The starting design is an antibody Fv set against a plasmid stabilization protein from Alphaproteobacteria. Its heavy chain (HC) loops lie along a helix near the target's N-terminus and reach over to residues near the C-terminus. The light chain (LC) meets the same helix and a neighboring one.

Target sequence: MPRILRRPLFVEDLYATWTFIASDNESAANHLLSELEDRYRMLAELPQLGTRRFNRYPSLRLFPFRRYLIIYQPLDTGDGIELIRLLHAARDYRRFFDD

Starting design: VH: QVQLVQSGAEVKKPGSSVKVSCKASGYTFDLLNISWVRQAPGQGLEYLGIIYPIYDFANYNEKFKGRVTITADKSTSTAYMELSSLRSEDTAVYYCARIIVRDDSSGLGTAVWGQGTMVTVSS VL: DVVMTQSPLSLPVTLGQPASISCRSSQSVEELNGIKMLYWFQQRPGQSPRRLIYEVSNRDSGVPDRFSGSGSGTDFTLKISRVEAEDVGVYYCMQFSKTPHTFGQGTKLEIK

A model of the two together, with the target as the first chain:
């Protein structure tokens, strides 16, 4: 099985996303997160699928999922991915990578 | 290091409102999810709600829905909790906290609690 | 709401002896995307709470390795392998697998 590492901010993004949707419809929130898990398991098997969009962070890749963007990078070891952020696609995601 | 600094103690009469502030520093405010928790004297912890500034969205404990309002001001990196129609049972220390986060060695994932704000409701 | 029930509520312990605190949820603490939302906090006298354990079994940085968490489903445990004087305080479990997140009643640990 490929490794899937999750940064703390990705986990906080999951909480925020789930809670936001679940306030209206818990079943829809659970379903979305289940689909999300399927998507990043696919990315772990095929780490190069996402688009590189960050000149300052050339290893970061971006993969669209519904109204969200999965921001991740392939692991240096080649056996999986590291999940960085889950951001709403309407946000200016570039400002979250200031360093 | 993320830090949460709260406003000072308040003494209020029944039926009034209180607004407690929680100023965050050490990280991008939009990315901080801030919980509000209270503790009556000699009692346990009680969740009030959480704000997600990135969505401009707060979620509340139903017990307090209709009396509690949680907001954020991104320009000052400050979260607020306002509790209305105060009763003597609302006498408690009110905390803001970042508690639903994985720890990591960078310090950005560290859980942190504000120092607490004592609110006393008495006639 | 998910009710978190701690036992014991009062825990007198001799210095150097083990201590164990149980936390039982009224509903299974289900995974959110592979993550079990069960947490432990310590509140020393006169202080704000401090997180000890996140996601069932992971210690926060700076928490001594004598603290360990375990469990699944509805049953969770915090263990202290050898109690020290600085461990005096109240311990709370908390779940966030369902909204709202809820705390146990607290377990007061004292040195006898």
């Amino acid at each position: 099985m490929p490794r899937i590492l999750r940064r703390p901010l990705f986990v906080e993004d999951l909480y925020a996303t789930w809670t936001f949707i679940a306030s209206d419809n818990e079943s829809a929130a659970n379903h979305l997160l289940s689909e999300l898990e399927d998507r990043y398991r696919m990315l772990a098997e095929l780490p190069q699928l996402g688009t590189r969009r960050f000149n300052r962070y050339p290893s970061l890749r971006l993969f669209p999922f519904r109204r969200y963007l999965i921001i991740y990078q392939p692991l240096d070891t080649g056996d999986g991915i590291e999940l960085i952020r889950l951001l709403h696609a309407a946000r200016d995601y570039r400002r979250f990578f200031d360093d | 290091q993320v830090q949460l600094v709260q406003s000072g103690a308040e003494v209020k009469k029944p039926g009034s409102s209180v607004k407690v502030s929680c100023k965050a520093s050490g990280y991008t405010f939009d990315l901080l999810n801030i919980s509000w928790v209270r503790q009556a004297p000699g009692q346990g912890l009680e969740y009030l709600g959480i704000i997600y500034p990135i969505y401009d969205f707060a979620n509340y404990n139903e017990k307090f829905k209709g009396r509690v309002t949680i907001t954020a001001d991104k320009s000052t990196s400050t979260a607020y909790m306002e509790l209305s129609s105060l009763r003597s049972e609302d006498t408690a220390v009110y905390y803001c906290a970042r508690i639903i986060v994985r720890d990591d060695s960078s310090g950005l994932g560290t859980a942190v609690w504000g120092q607490g704000t004592m609110v006393t409701v008495s006639s | 709401d998910v009710v978190m029930t701690q036992s014991p509520l009062s825990l007198p312990v001799t210095l150097g002896q083990p201590a164990s605190i149980s936390c039982r949820s009224s509903q299974s603490v289900e995974e959110l995307n592979g993550i079990k939302m069960l947490y432990w906090f310590q509140q020393r006298p006169g202080q704000s709470p401090r997180r000890l354990i996140y996601e069932v079994s992971n210690r926060d940085s700076g928490v001594p390795d004598r603290f360990s968490g375990s469990g699944s489903g509805t049953d969770f445990t915090l263990k202290i392998s050898r109690v020290e004087a600085e461990d005096v305080g109240v311990y709370y479990c908390m779940q966030f697998s369902k909204t709202p997140h809820t705390f146990g009643q607290g377990t007061k640990l004292e040195i006898k």

Numbering runs sequentially along each chain and follows no antibody scheme. All structures and binding outcomes here are computational estimates, and none has been measured.

## Candidate 1: HC L31D

HC L31D is expected to raise affinity for the target. In CDR-H1, HC Leu31 rests against target Arg85 and Phe96. Aspartate instead forms a salt bridge with Arg85 and touches target Leu9, while HC Tyr55 loses contact with target His88. Giving the arginine an oppositely charged partner probably explains the gain. The mutation is carried forward.

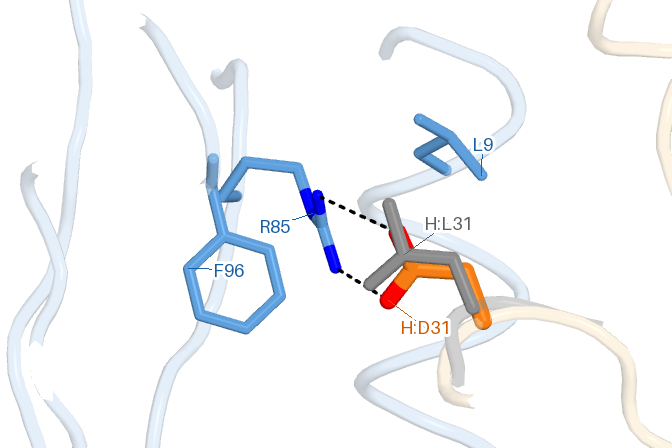
HC L31D with target Leu9, Arg85 and Phe96, showing the old side chain in gray, the new one in orange and target residues in blue. Only one of the repeated predictions is pictured each time, with dashes for its possible hydrogen bonds; the text follows the consensus of the predictions, so the two can differ.

## Candidate 2: HC D104P

The HC D104P form is predicted to perform worse than the running best. HC Asp104 in CDR-H3 sits against target Pro8, but proline finds no lasting contact, and HC Tyr27 lets go of target Leu9. Proline's rigid backbone may bend the loop unhelpfully. Aspartate stays.

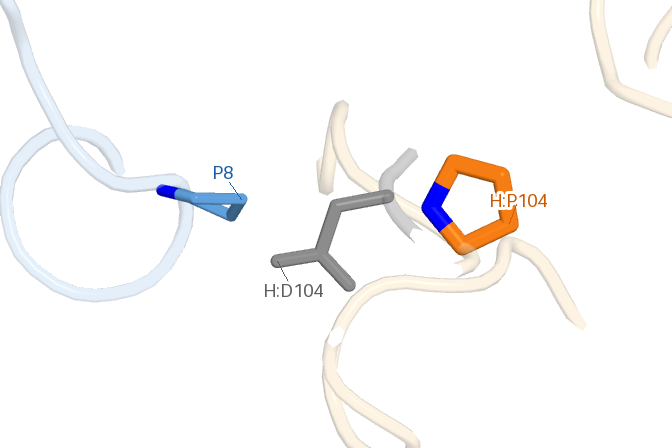
HC D104P beside target Pro8.

## Candidate 3: HC Y52L

Computationally, the binder carrying HC Y52L binds more favorably than the running best. HC Tyr52 in CDR-H2 touches target Ala16 and Thr19 and hydrogen-bonds to the latter. Leucine gives up that bond, keeps both neighbors and adds target Phe20, suggesting that this patch prefers a compact hydrophobic group.

Elsewhere, HC Ile50 replaces LC Met37 against target Tyr15, LC Asn33 gains a hydrogen bond to target Glu37, and HC Phe57 leaves target Thr19. This becomes the running best.

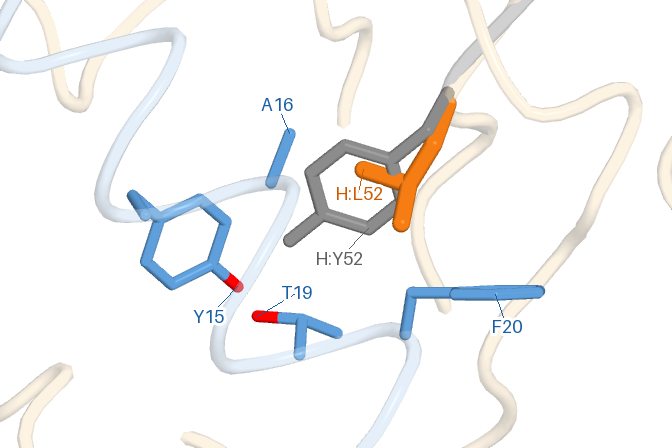
HC Y52L among target Tyr15, Ala16, Thr19 and Phe20.

## Candidate 4: LC I35L

Between the running best and LC I35L, neither is predicted to be the better binder. This CDR-L1 position keeps target Val11 and trades target Arg6 for Leu14. Hydrogen bonds from HC Arg102 to the target's Arg6 backbone and from LC Asn33 to target Glu37 disappear. The similar side chains seem interchangeable, and isoleucine remains.

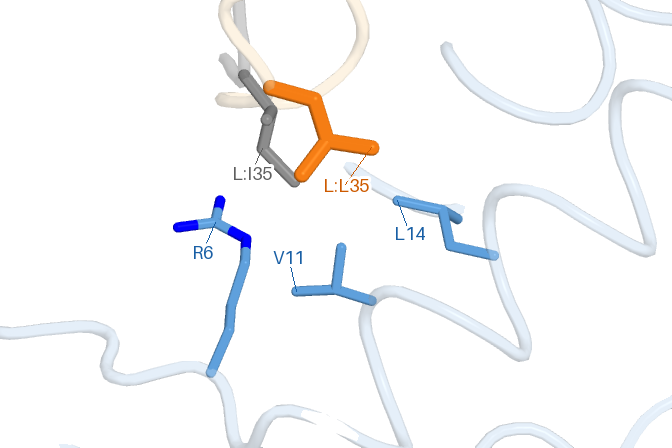
LC I35L with target Arg6, Val11 and Leu14.

## Candidate 5: HC F29I

HC F29I is expected to leave affinity intact. Neither side chain at this CDR-H1 position makes sustained contact with the target, which probably explains the tie. LC Met37 regains target Tyr15, while HC Asp30 loses a salt bridge to target Arg91. The mutation is not kept.

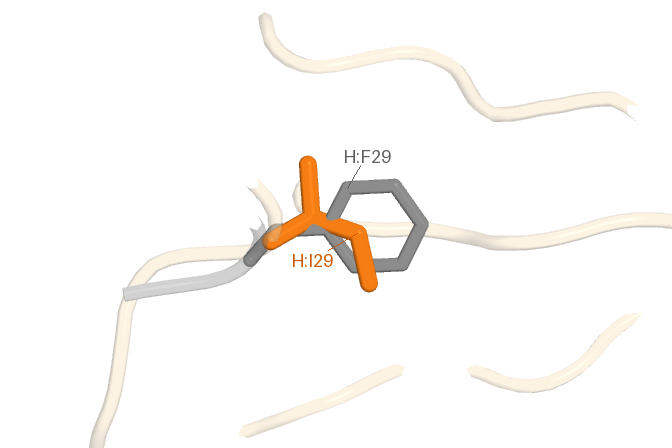
HC F29I, with no target residue near enough to draw.

## Candidate 6: HC I54F

The HC I54F form is modelled as performing on a par with the running best. HC Ile54 in CDR-H2 lies against target Arg91 and Phe96, with a backbone hydrogen bond to Arg91. Phenylalanine still touches Arg91 but exchanges the bond and Phe96 for target His88, and HC Ile100 picks up target Glu12. The changes appear to cancel, so isoleucine stays.

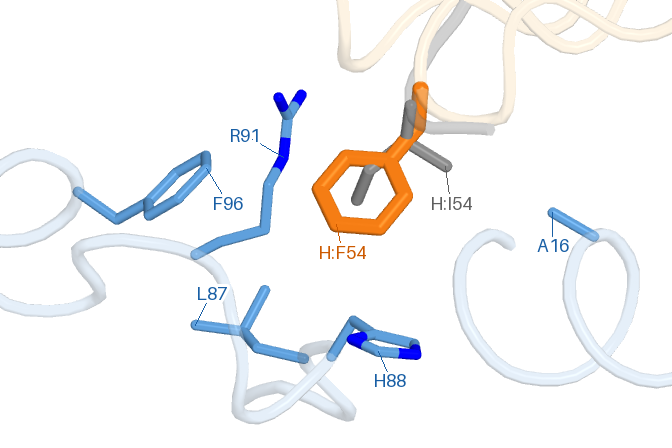
HC I54F near target His88, Arg91 and Phe96.

## Candidate 7: HC L52G

In the calculations, the binder carrying HC L52G binds less favorably than the running best. Glycine has no side chain to cover target Ala16, Thr19 and Phe20, and nearby HC Ile54 loses its backbone hydrogen bond to target Arg91, among other shifts. Leucine's advantage over tyrosine therefore looks like a matter of fit, since shrinking further hurts. Leucine is retained.

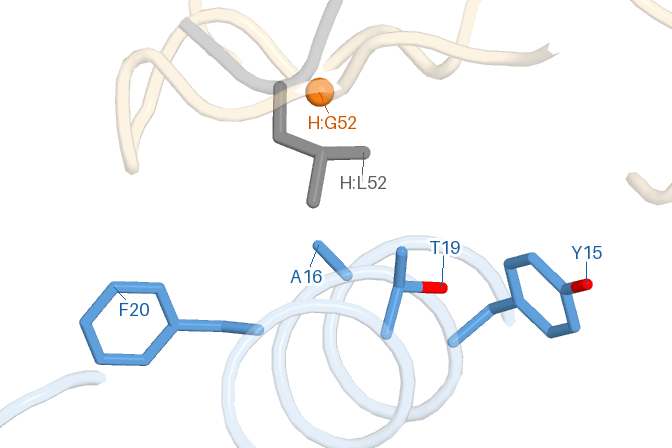
HC L52G facing target Tyr15, Ala16, Thr19 and Phe20.

## Candidate 8: HC R102W

Of the running best and HC R102W, the better predicted binder is the running best. HC Arg102 in CDR-H3 touches target Pro8 and Val11 and hydrogen-bonds to the target's Arg6 backbone. Tryptophan leans on Arg6 and Val11 but loses Pro8 and the bond. LC Asn33 also loses hydrogen bonds to target Arg6 and Glu37. A stiff, bulky ring may disturb this polar network, and arginine stays.

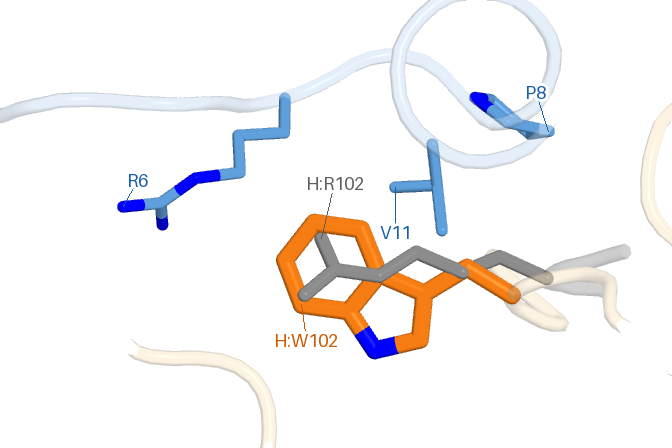
HC R102W with target Arg6, Pro8 and Val11.

## Candidate 9: HC Y55L

HC Y55L is expected to lower affinity sharply. HC Tyr55 in CDR-H2 nestles against target Ala16, Thr17 and Phe20 and hydrogen-bonds to Thr17. The leucine variant cannot be placed reliably on the target, so its contacts are unknown. The ring, the hydroxyl or both probably anchor the interface. Tyrosine is kept.

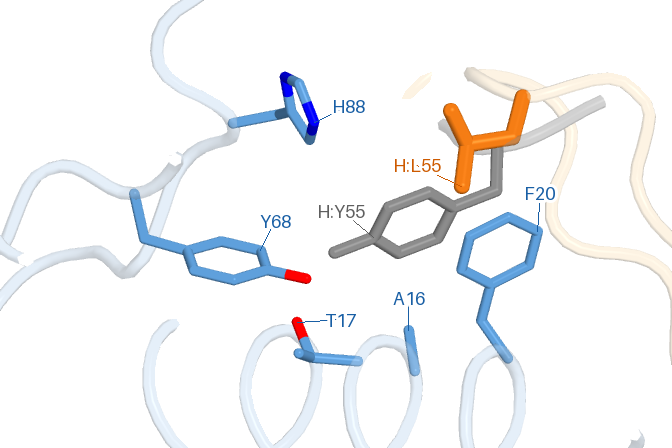
HC Y55L laid onto the earlier design's pose, with target Ala16, Thr17, Phe20, Tyr68 and His88.

## Candidate 10: HC I50F

The HC I50F form is predicted to fall short of the running best. HC Ile50 in CDR-H2 contacts target Tyr15, whereas phenylalanine meets target Thr19. HC Leu52 and HC Asn59 both lose that threonine, and the salt bridge from HC Asp30 to target Arg91 goes too. The larger ring seems to crowd its neighbors, and the mutation is dropped.

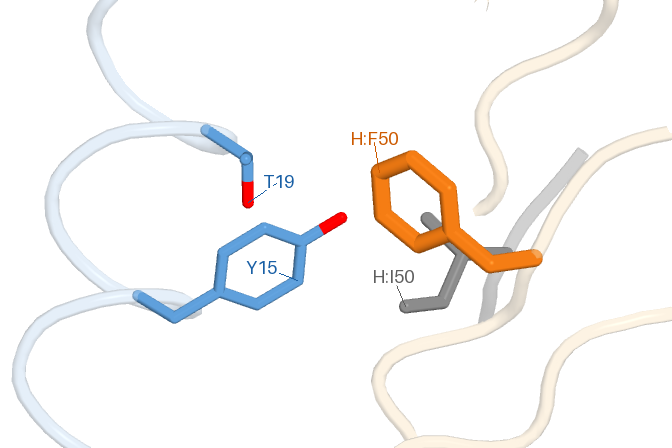
HC I50F beside target Tyr15 and Thr19.

## Candidate 11: HC L32Y

Computationally, the binder carrying HC L32Y compares favorably with the running best. HC Leu32 in CDR-H1 has no consistent target partner, while tyrosine reaches target Leu9 and Glu12.

Contacts around that glutamate reorganize. HC Asn33 gains hydrogen bonds to it, HC Val101 swaps packing for a backbone hydrogen bond, and HC Arg98 loses its salt bridge. HC Asp30 also loses its bridge to target Arg91. The added packing and hydrogen bonds apparently outweigh these losses, and the mutation is carried forward.

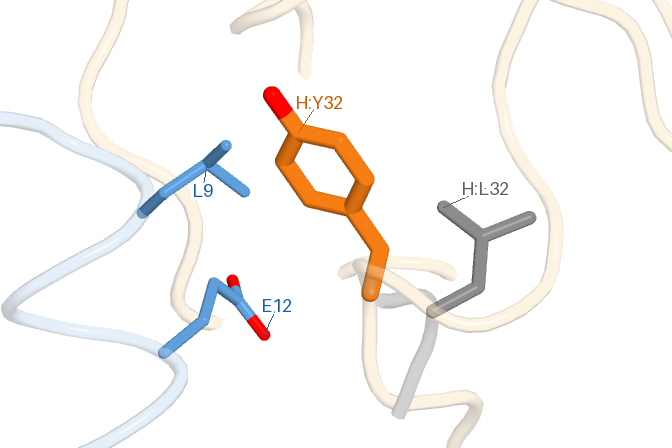
HC L32Y with target Leu9 and Glu12.

## Candidate 12: LC N33Q

Between the running best and LC N33Q, the variant is predicted to bind better. LC Asn33 in CDR-L1 touches target Leu14, Leu33 and Tyr40, with hydrogen bonds to target Arg6, Glu37, Tyr40 and the Leu33 backbone. The longer glutamine lies against target Leu14, Leu33 and Glu37 and keeps only the last of those bonds. The contacts do not readily explain the gain. This is the new running best.

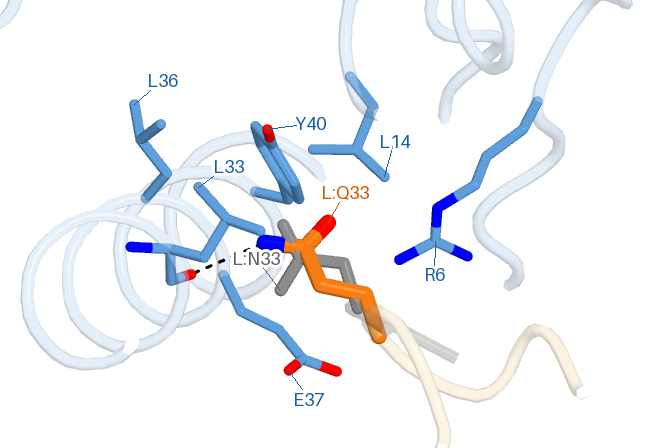
LC N33Q among target Arg6, Leu14, Leu33, Glu37 and Tyr40.

## Candidate 13: LC F96L

LC F96L is expected to leave affinity about where it is. Both side chains at this CDR-L3 position rest on target Tyr15. Leucine adds a backbone hydrogen bond to it, and LC Lys98 gains packing against target Glu26. An aromatic ring seems optional here, but the running best keeps phenylalanine.

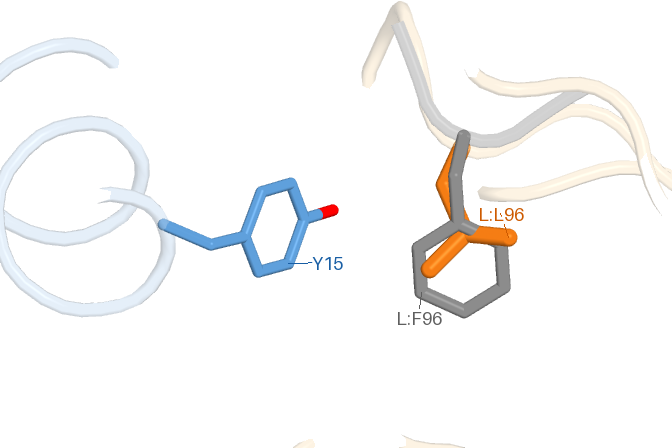
LC F96L next to target Tyr15.

## Candidate 14: LC Q33E

The LC Q33E form is predicted to perform far worse than the running best. Glutamate keeps glutamine's packing partners and even adds target Tyr40 and a backbone hydrogen bond to target Arg6. However, it puts a negative charge beside target Glu37 and cannot donate glutamine's hydrogen bond to the target's Leu33 backbone. Asparagine and glutamine are both neutral donors, so repulsion and the missing bond are the likely causes. Glutamine stays.

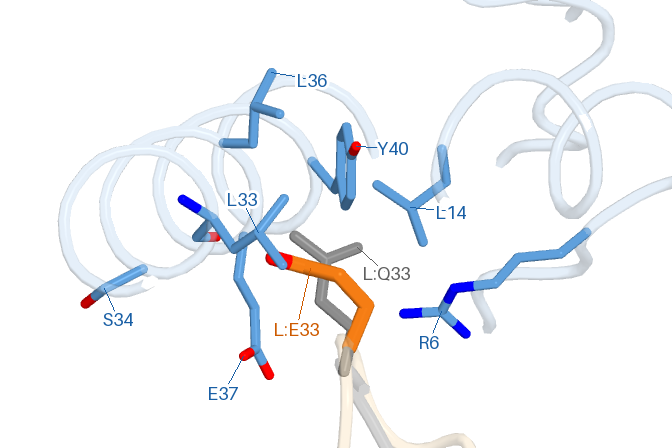
LC Q33E with target Arg6, Leu14, Leu33, Glu37 and Tyr40.

## Candidate 15: HC Y32H

As modelled, the binder carrying HC Y32H binds comparably to the running best. Histidine gives up target Leu9 but stays against target Glu12 and hydrogen-bonds to it, while LC Gln33 gains packing and a hydrogen bond with target Tyr40. Reaching Glu12, which both rings do and leucine does not, may be what counts. Tyrosine remains.

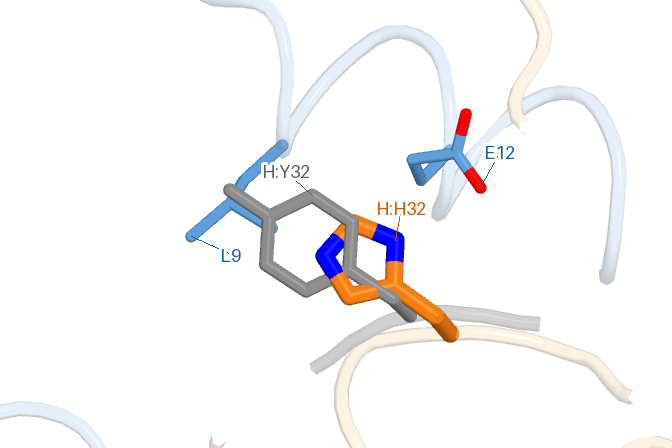
HC Y32H beside target Leu9 and Glu12.

## What this target wants

The best design overall combines HC L31D, HC L32Y, HC Y52L and LC N33Q. It is predicted to bind far better than the start, with a confidently modelled interface.

Final design: VH: QVQLVQSGAEVKKPGSSVKVSCKASGYTFDDYNISWVRQAPGQGLEYLGIILPIYDFANYNEKFKGRVTITADKSTSTAYMELSSLRSEDTAVYYCARIIVRDDSSGLGTAVWGQGTMVTVSS VL: DVVMTQSPLSLPVTLGQPASISCRSSQSVEELQGIKMLYWFQQRPGQSPRRLIYEVSNRDSGVPDRFSGSGSGTDFTLKISRVEAEDVGVYYCMQFSKTPHTFGQGTKLEIK

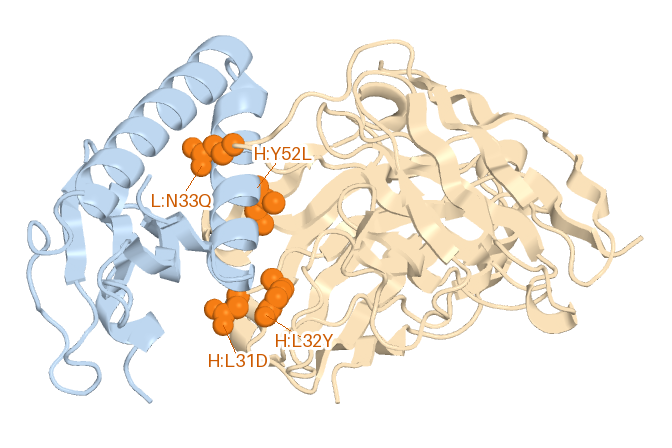
The whole final complex, with the target in pale blue, the binder in pale orange and side chains that differ from the start as orange spheres.

The predictions favor well-fitted packing on the target helix around Ala16, Thr17, Thr19 and Phe20. That means tyrosine at HC 55, a medium hydrophobic side chain such as leucine at HC 52, and isoleucine at HC 50 against target Tyr15. They also favor matched polar partners: an acid at HC 31 for target Arg85, tyrosine or histidine at HC 32 for target Glu12, and a neutral amide, preferably glutamine, at LC 33 beside target Leu33 and Glu37. Near target Pro8, HC Arg102 and HC Asp104 are preferred to the replacements tried.

HC 29, HC 54, LC 35 and LC 96 each tolerate the hydrophobic swap tested. The predictions disfavor bulky rings at HC 50 and HC 102, glycine at HC 52 and proline at HC 104. They weigh most heavily against leucine in place of HC Tyr55 and a negative charge at LC 33.